# Fitting a nanobody to a charged helical surface

A charged side chain is comfortable in water, and a binder that covers it has to pay for the water it displaces. That is the problem on this target, the alpha-D-phosphohexomutase C-terminal domain-containing protein from a Candidatus Aminicenantes bacterium, where a largely helical site mixes glutamates and basic residues with leucines, a valine and a phenylalanine.

Target sequence: MVAVAFVLDLLSCRQERLSDVVQRFPPLVFKKIKVPILPEKMYRLMSRLEKELAAKNPDVTDGLTITQPKLWFNIRPSSTEFILRIFIEGEEEQAVEQVSRELEELISQ

Starting nanobody: QVQLVESGGGLVQAGGSLRLSCAASGFTSSPIPMAWYRQAPGKEREWVAAIYVSLEVTKYADSVKGRFTISRDNAKNTVYLQMNSLKPEDTAVYYCYVKSRGEYWGQGTQVTVSA

Here is the predicted structure of the unmutated complex.
């Protein structure tokens, strides 16, 4: 108990100082998502997503990348891991969360 | 309290048009997806259309492509289903569906298409 309390006090002290610095310079919001997918469906899904997102002019040199003024995301297949990797980065947490939820729902269709 | 209020259903002759509305309220964030489902008597509820506002994507079931259009008024958190060239096969209760932290369904609006 005493050792745990001492460690928590130390972490609270360091966390408080680090938290002050982070709040002065709020970081970009970043989210990683892994969606399981069978390898035989991977190409078909990537092709479908490219069509459905065509109005956003995706960059297809490395999966699908969409860049907006305050948010970007990338969808990349990994056939060796049998997943789609999704990276989302943006200035606002609500926007990143909204895009994340829409992508997961669109993919699961 | 989350609420979905559907309107615009009714009786229409084949070839006619109806516009359904679904007003969403009580959500703390923009709800997604916003979608329409329908259920004919004795059948399972089936998906009709969906809108993904941030991605700017709309999707339709094959049976309604080219006849139905989903849209959203972001200022009012209201989704619409414009139904054109209606067929008797479109007769069903139409439900608004919203996903946020949970799944929410409207009470449904009856659409009846007479021959």

Every structure and binding outcome here comes from computation, and none has been measured. Numbering runs sequentially along each chain, without an antibody scheme. Swaps are always in the binder, and each variant is built on the parent, the best design up to that point.

## 1. Ser30Leu + Ile32Tyr + Ser54Val

In CDR1, Ser30 grazes target Gln98 and Arg101, and Ile32 rests on target Arg101 and Glu102. In CDR2, the Ser54 backbone hydrogen-bonds to that glutamate. The variant is predicted to associate less readily than the parent. Leu30 and Val54 add packing around target Gln98, while Tyr32 keeps only the arginine. Losing the Glu102 packing may outweigh the additions.

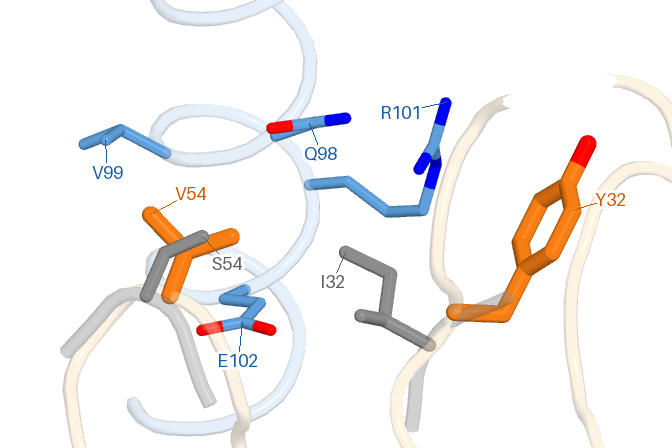
Ser54Val and Ile32Tyr beside target Gln98, Val99, Arg101 and Glu102, with old side chains gray, new ones orange and target residues blue. In every panel, a dashed line is a polar contact in that particular model; a bond that most other predictions lack is treated as absent in the text.

## 2. Ser30Leu + Ile32Tyr + Pro33Lys

The same CDR1 swaps now accompany a change at Pro33, which lies against target Glu105. With these introduced, predicted affinity rises, and all three carry forward. Lys33 forms a salt bridge with target Glu105, Tyr32 hydrogen-bonds to it while covering Arg101 and Glu102, and Leu30 meets Gln98. Giving the carboxylate a countercharge plausibly helps, although this variant also differs from the previous one in keeping Ser54.

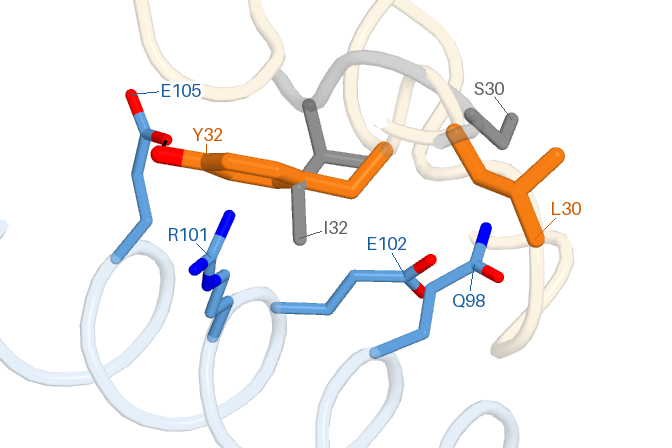
Ile32Tyr and Ser30Leu with target Gln98, Arg101, Glu102 and Glu105.

## 3. Tyr32Phe + Tyr52His

Tyr32 hydrogen-bonds to target Glu105. Tyr52, in CDR2, covers target Glu102, Glu105 and Leu106 and hydrogen-bonds to Gln109. The swaps presumably make the binder far inferior to the parent. Both rings still pack, but their hydrogen bonds disappear, as does one from Ser54 to target Glu102. Histidine may also be too polar a neighbor for the leucine.

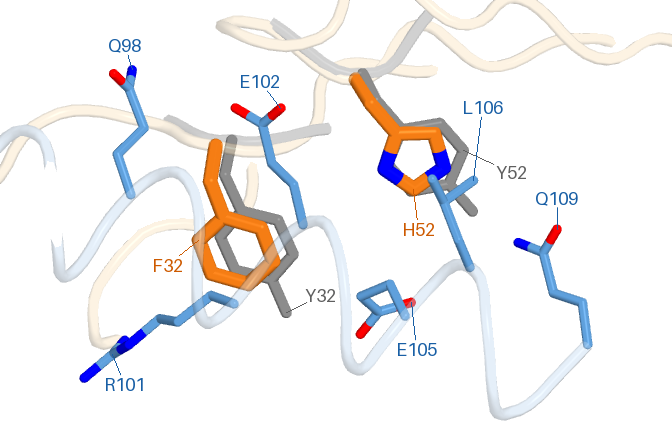
Tyr32Phe and Tyr52His with target Glu102, Glu105, Leu106 and Gln109.

## 4. Leu55His + Ser100Trp

Leu55 in CDR2 nestles among target Leu53, Phe73, Glu102 and Leu103, whereas Ser100 in CDR3 only brushes target Arg101. This variant is expected to bind much worse. No reliable pose emerges. A polar ring in that greasy hollow is a likely cause, though the bulky tryptophan could contribute.

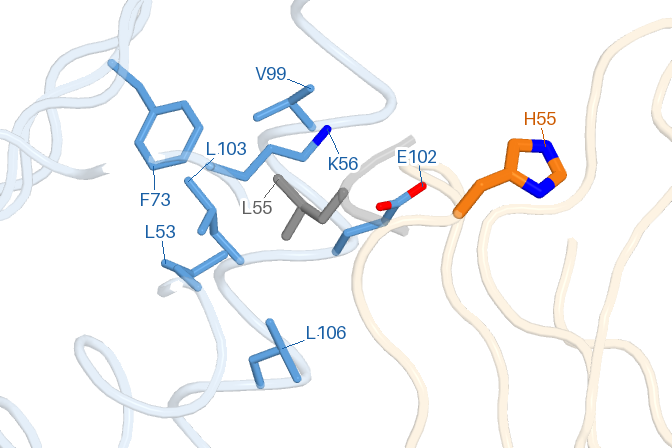
Leu55His laid onto the parent's pose, near target Leu53, Phe73 and Leu103.

## 5. Pro31Leu + Lys33Arg

The Pro31 backbone hydrogen-bonds to target Gln98, and Lys33 pairs with target Glu105. The computed result is a loss relative to the parent. Leu31 keeps the backbone bond, but Arg33 hardly reaches the glutamate, and Tyr32 stops packing on it. Positive charge alone seems insufficient without the right geometry.

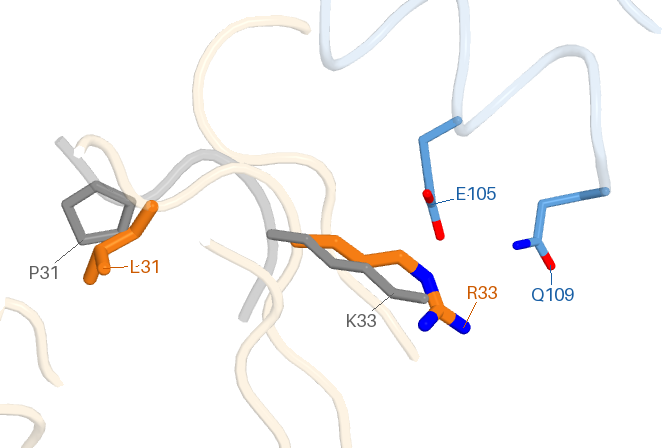
Lys33Arg and Pro31Leu with target Glu105 and Gln109.

## 6. Tyr52Lys + Ser100Gly

Tyr52 spreads over target Glu102, Glu105 and Leu106, while Ser100 skims target Arg101. In the model, the variant associates far less readily. Lys52 gains a salt bridge to target Glu105, but the binder's Lys99 loses its own, and Gly100 makes no lasting contact. The ring has apparently been given up for a redundant charge.

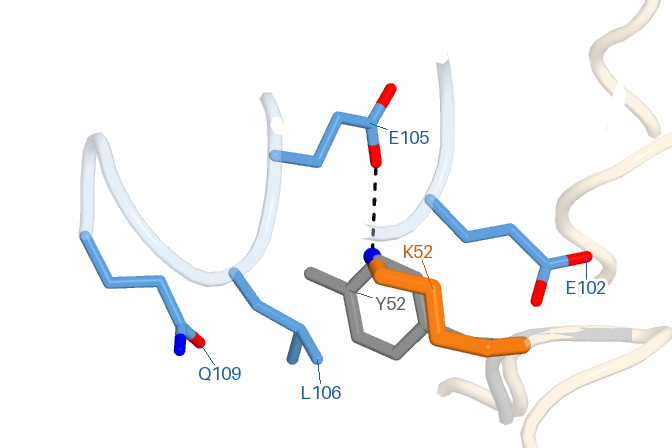
Tyr52Lys with target Glu102, Glu105, Leu106 and Gln109.

## 7. Tyr32Arg + Tyr52Arg + Val53His

Both tyrosines lie over target Glu102 and Glu105, and the Val53 backbone bonds to the former. Predicted affinity falls steeply, and the binder finds no convincing pose. Arginines look attractive opposite glutamates, but here they would crowd the binder's lysines and the target's Arg101.

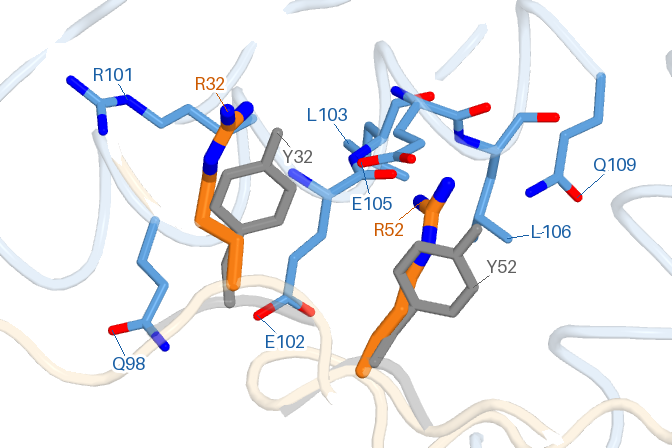
Tyr52Arg and Tyr32Arg laid onto the parent's pose, near target Arg101, Glu102 and Glu105.

## 8. Tyr32Asn + Tyr52Asn

These same rings cover the target helix from Arg101 to Leu106. The pair of swaps is predicted to leave the binder far behind the parent, again without a dependable pose. Asparagine adds no charge, which suggests that losing the nonpolar cover is damaging in itself.

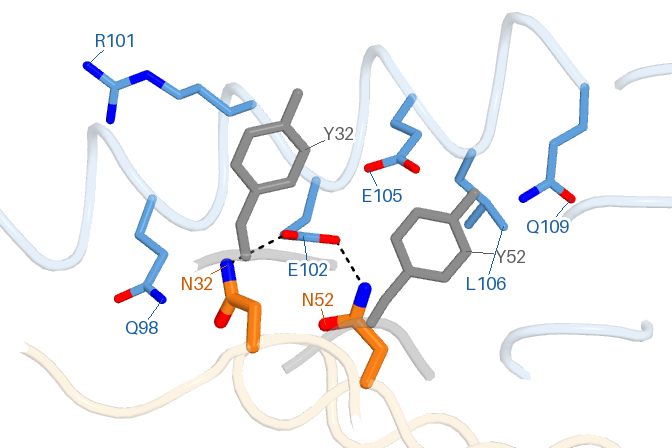
Tyr32Asn and Tyr52Asn with target Arg101, Glu102, Glu105 and Leu106.

## 9. Leu30Ile + Lys59Tyr

Leu30 leans on target Gln98. Lys59 in CDR2 pairs with target Glu52 and hydrogen-bonds to Gln109, close to the like-charged Arg48. The model has this variant binding much worse. Ile30 retains only a glancing contact, and Tyr59 keeps the hydrogen bond but merely packs on the glutamate. That salt bridge is probably worth the nearby repulsion.

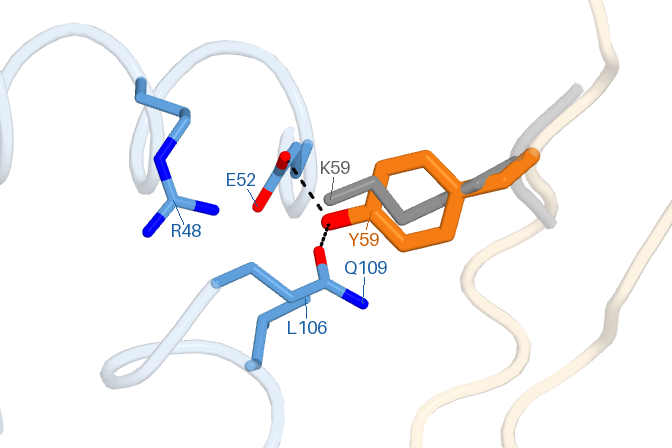
Lys59Tyr with target Arg48, Glu52, Leu106 and Gln109.

## 10. Leu55Ile + Val57Thr

Leu55 fills the hollow by target Leu53 and Phe73, and Val57 touches target Glu52 and Leu106. The prediction is a large loss. Ile55 trades target Leu53 for Val99, and Thr57 trades Leu106 for Leu53. Earlier branching at 55 and a hydroxyl at 57 may each spoil the hydrophobic fit.

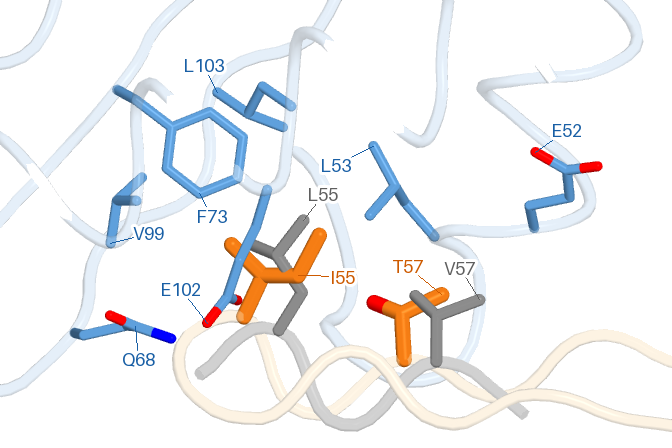
Leu55Ile and Val57Thr with target Glu52, Leu53, Phe73, Val99 and Leu103.

## 11. Lys33Ile + Glu56Asp

Lys33 forms a salt bridge with target Glu105, and the binder's Glu56 forms another with target Lys56. The variant is expected to associate much less readily. Ile33 can only pack, the shorter Asp56 scarcely reaches its partner, and Val57 slips off target Glu52 and Leu106. Breaking both ion pairs is the likely cost.

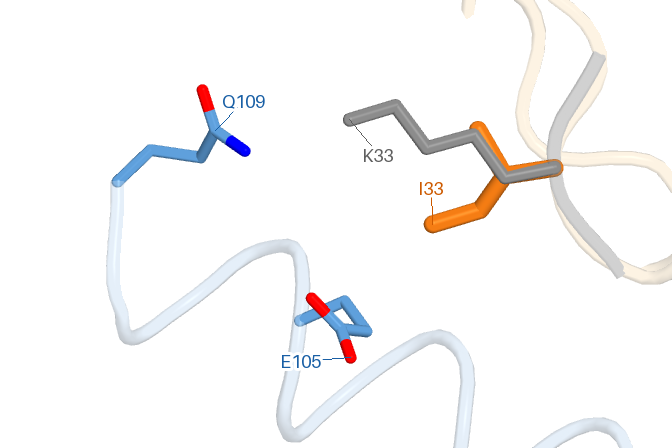
Lys33Ile with target Glu105 and Gln109.

## 12. Lys33Tyr + Lys99Tyr

These lysines, from CDR1 and CDR3, converge on target Glu105. With both replaced, computed affinity drops sharply and no trustworthy pose remains. The carboxylate would face bulky rings with no countercharge, which probably makes it costly to cover.

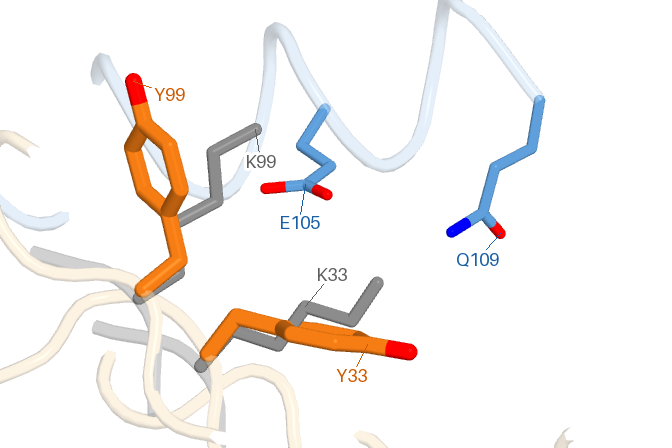
Lys99Tyr and Lys33Tyr laid onto the parent's pose, near target Glu105 and Gln109.

## 13. Tyr52Phe + Lys59Arg

Tyr52 and Lys59 both hydrogen-bond to target Gln109, and the lysine also pairs with target Glu52. The swaps presumably make the binder superior to the parent, and both are kept. Phe52 preserves the ring's packing. Arg59 retains the salt bridge, lies against target Leu106 and hydrogen-bonds to its backbone. The Gln109 bonds thus look dispensable, perhaps repaid by arginine's longer reach.

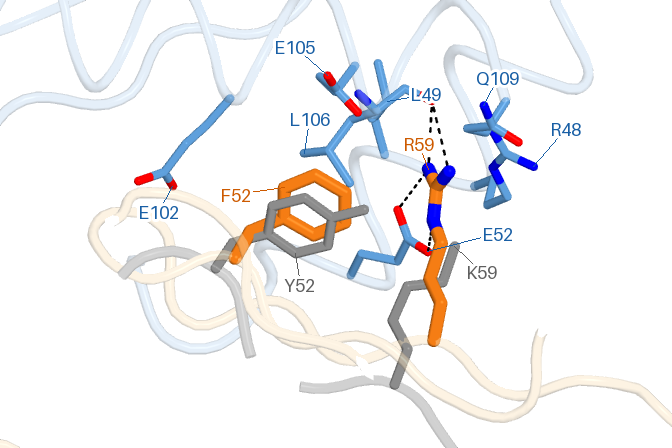
Lys59Arg and Tyr52Phe with target Arg48, Glu52, Glu105, Leu106 and Gln109.

## 14. Phe52Asn + Glu56Tyr

Phe52 covers target Glu102, Glu105 and Leu106, and Glu56 pairs with target Lys56. This one is predicted to bind worse. Asn52 touches only Glu102, and Tyr56 just grazes the lysine. Either the lost cover or the lost ion pair could be responsible.

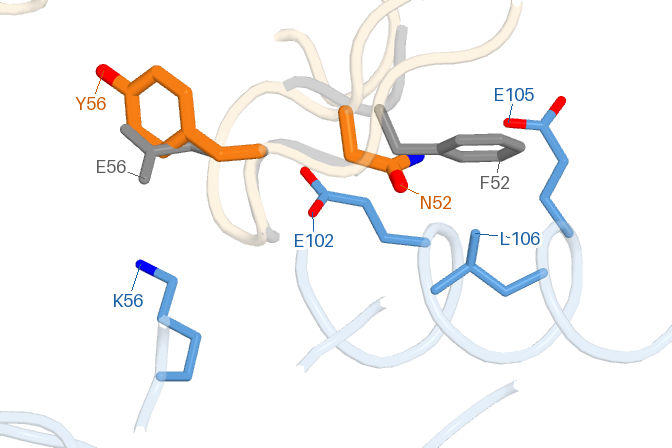
Phe52Asn and Glu56Tyr with target Lys56, Glu102, Glu105 and Leu106.

## 15. Val53His + Ser54Tyr

Val53 now sits lightly against target Gln98 and Glu102, and Ser54 hydrogen-bonds to both. Modelled binding comes out about level with the parent, which stays. His53 remains peripheral, while Tyr54 packs on target Val99 and makes backbone bonds with Lys56 and Glu102. New packing may offset the lost serine bonds, and there seems to be room here.

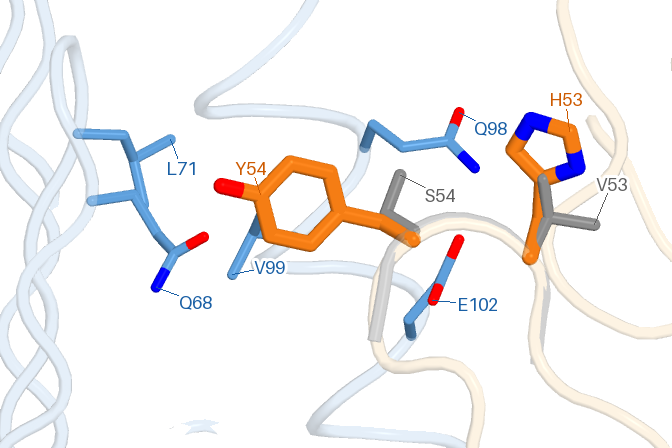
Ser54Tyr and Val53His with target Gln98, Val99 and Glu102.

## 16. Leu55Arg + Ser100Gly

Leu55 sits against target Leu53, Phe73 and Leu103, with Ser100 at the fringe near target Arg101. The variant is predicted to associate far less readily, and its pose is unresolved. Gly100 still allowed a pose in variant 6, so suspicion falls on burying a charge in the hollow.

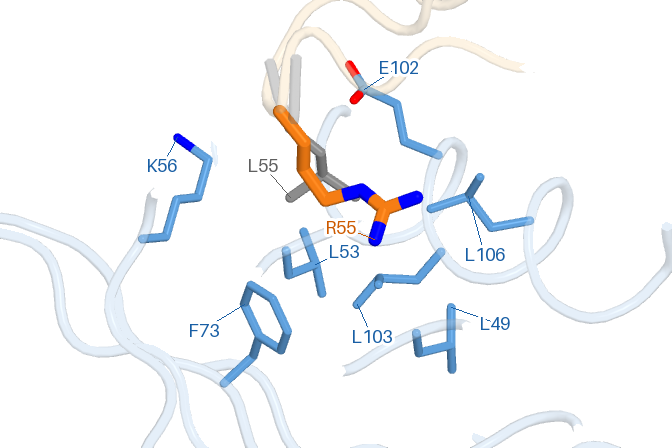
Leu55Arg laid onto the parent's pose, near target Leu53, Phe73 and Leu103.

## 17. Pro31Thr + Lys33Val + Val53Gly

Pro31 makes its backbone bond to target Gln98, Lys33 pairs with target Glu105, and Val53 brushes target Gln98 and Glu102. Predicted affinity falls a long way. Thr31 keeps the bond and Gly53 makes little contact, but Val33 leaves only packing where the salt bridge was. Removing proline and adding glycine may also loosen the loops.

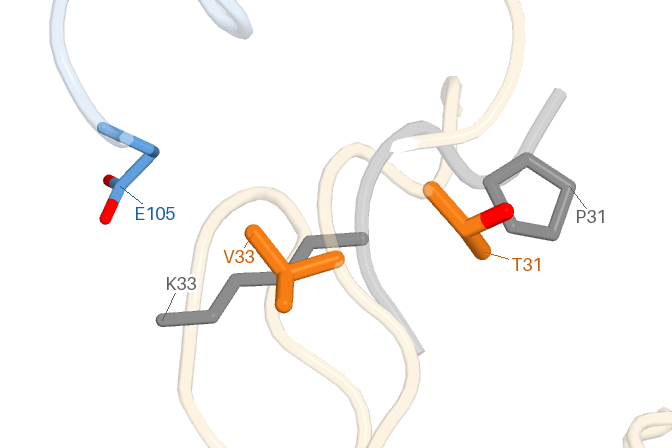
Pro31Thr and Lys33Val with target Glu105.

## 18. Ser54Ala + Leu55Ile

Ser54 hydrogen-bonds to target Gln98 and Glu102, and Leu55 reaches into the hollow as far as target Leu53. The swaps leave the binder inferior to the parent in the model. Both backbone bonds to target Glu102 survive, but Ala54 lacks the hydroxyl, and Ile55 again shifts toward target Val99. The repeat suggests that leucine's shape fits better.

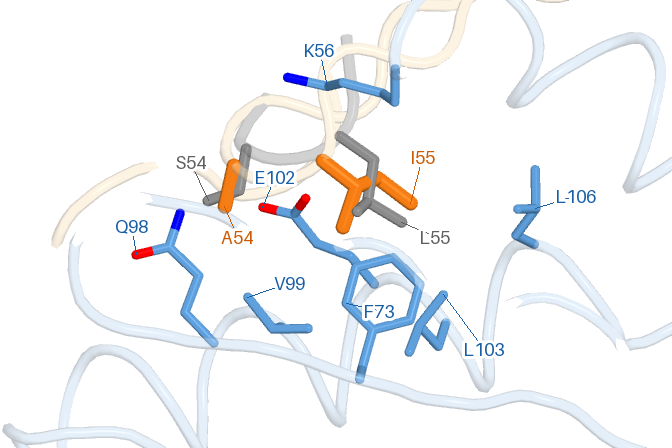
Leu55Ile and Ser54Ala with target Phe73, Gln98, Val99, Glu102 and Leu103.

## 19. Tyr32Val + Ser54Val

Tyr32 spans target Gln98, Arg101, Glu102 and Glu105, hydrogen-bonding to the last, while Ser54 bonds to target Gln98 and Glu102. This variant is expected to bind better and becomes the parent. Val32 still packs on the arginine and both glutamates, Val54 covers Gln98 and Glu102, and Lys33 adds packing on Glu105, although Leu55 loses target Leu53.

Compact side chains may seat the loops more snugly, but the contacts do not settle it. Val54 also appeared in the weaker variant 1, so its value may depend on its neighbors.

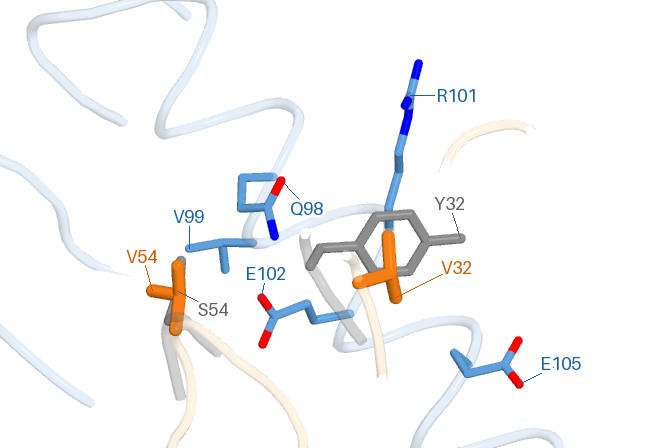
Tyr32Val and Ser54Val with target Gln98, Arg101, Glu102 and Glu105.

## What this target wants

Variant 19 is the best design overall, predicted to bind far better than the start and with a confidently modelled interface. Relative to the start, it carries Ser30Leu + Ile32Val + Pro33Lys + Tyr52Phe + Ser54Val + Lys59Arg.

Final nanobody: QVQLVESGGGLVQAGGSLRLSCAASGFTSLPVKMAWYRQAPGKEREWVAAIFVVLEVTRYADSVKGRFTISRDNAKNTVYLQMNSLKPEDTAVYYCYVKSRGEYWGQGTQVTVSA

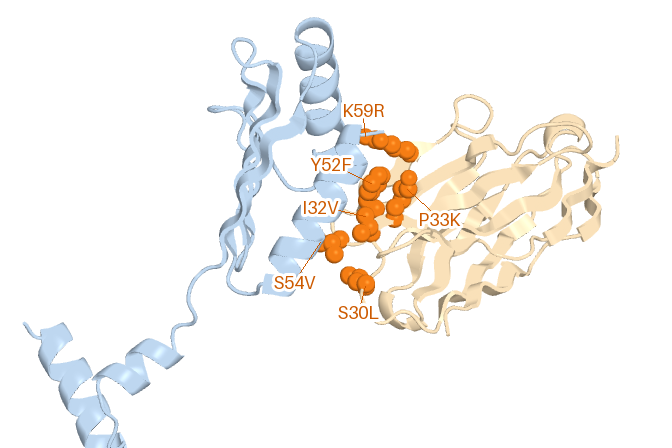
The whole final complex, target pale blue and binder pale orange, with side chains that differ from the start as orange spheres.

The predictions favor a nonpolar center surrounded by well-placed charges, though swaps always came in groups and individual credit remains an inference. At the center, they favor Leu55 against target Phe73 and Leu103, with Phe52 and Val57 over target Leu106. Val32, Val54 and Leu30 cover the helix from target Gln98 to Glu105, and the backbone of binder residues 53 to 55 hydrogen-bonds to target Glu102. Side chains at 53 and 54 appear to have some latitude.

Around that center, the models favor Lys33 and Lys99 on target Glu105, Glu56 on target Lys56, and Arg59 on target Glu52. They disfavor small polar or charged residues at 52, and histidine, arginine or even isoleucine at 55. Above all, they argue against removing or shortening the salt-bridging side chains, or adding further cations at the expense of nonpolar packing.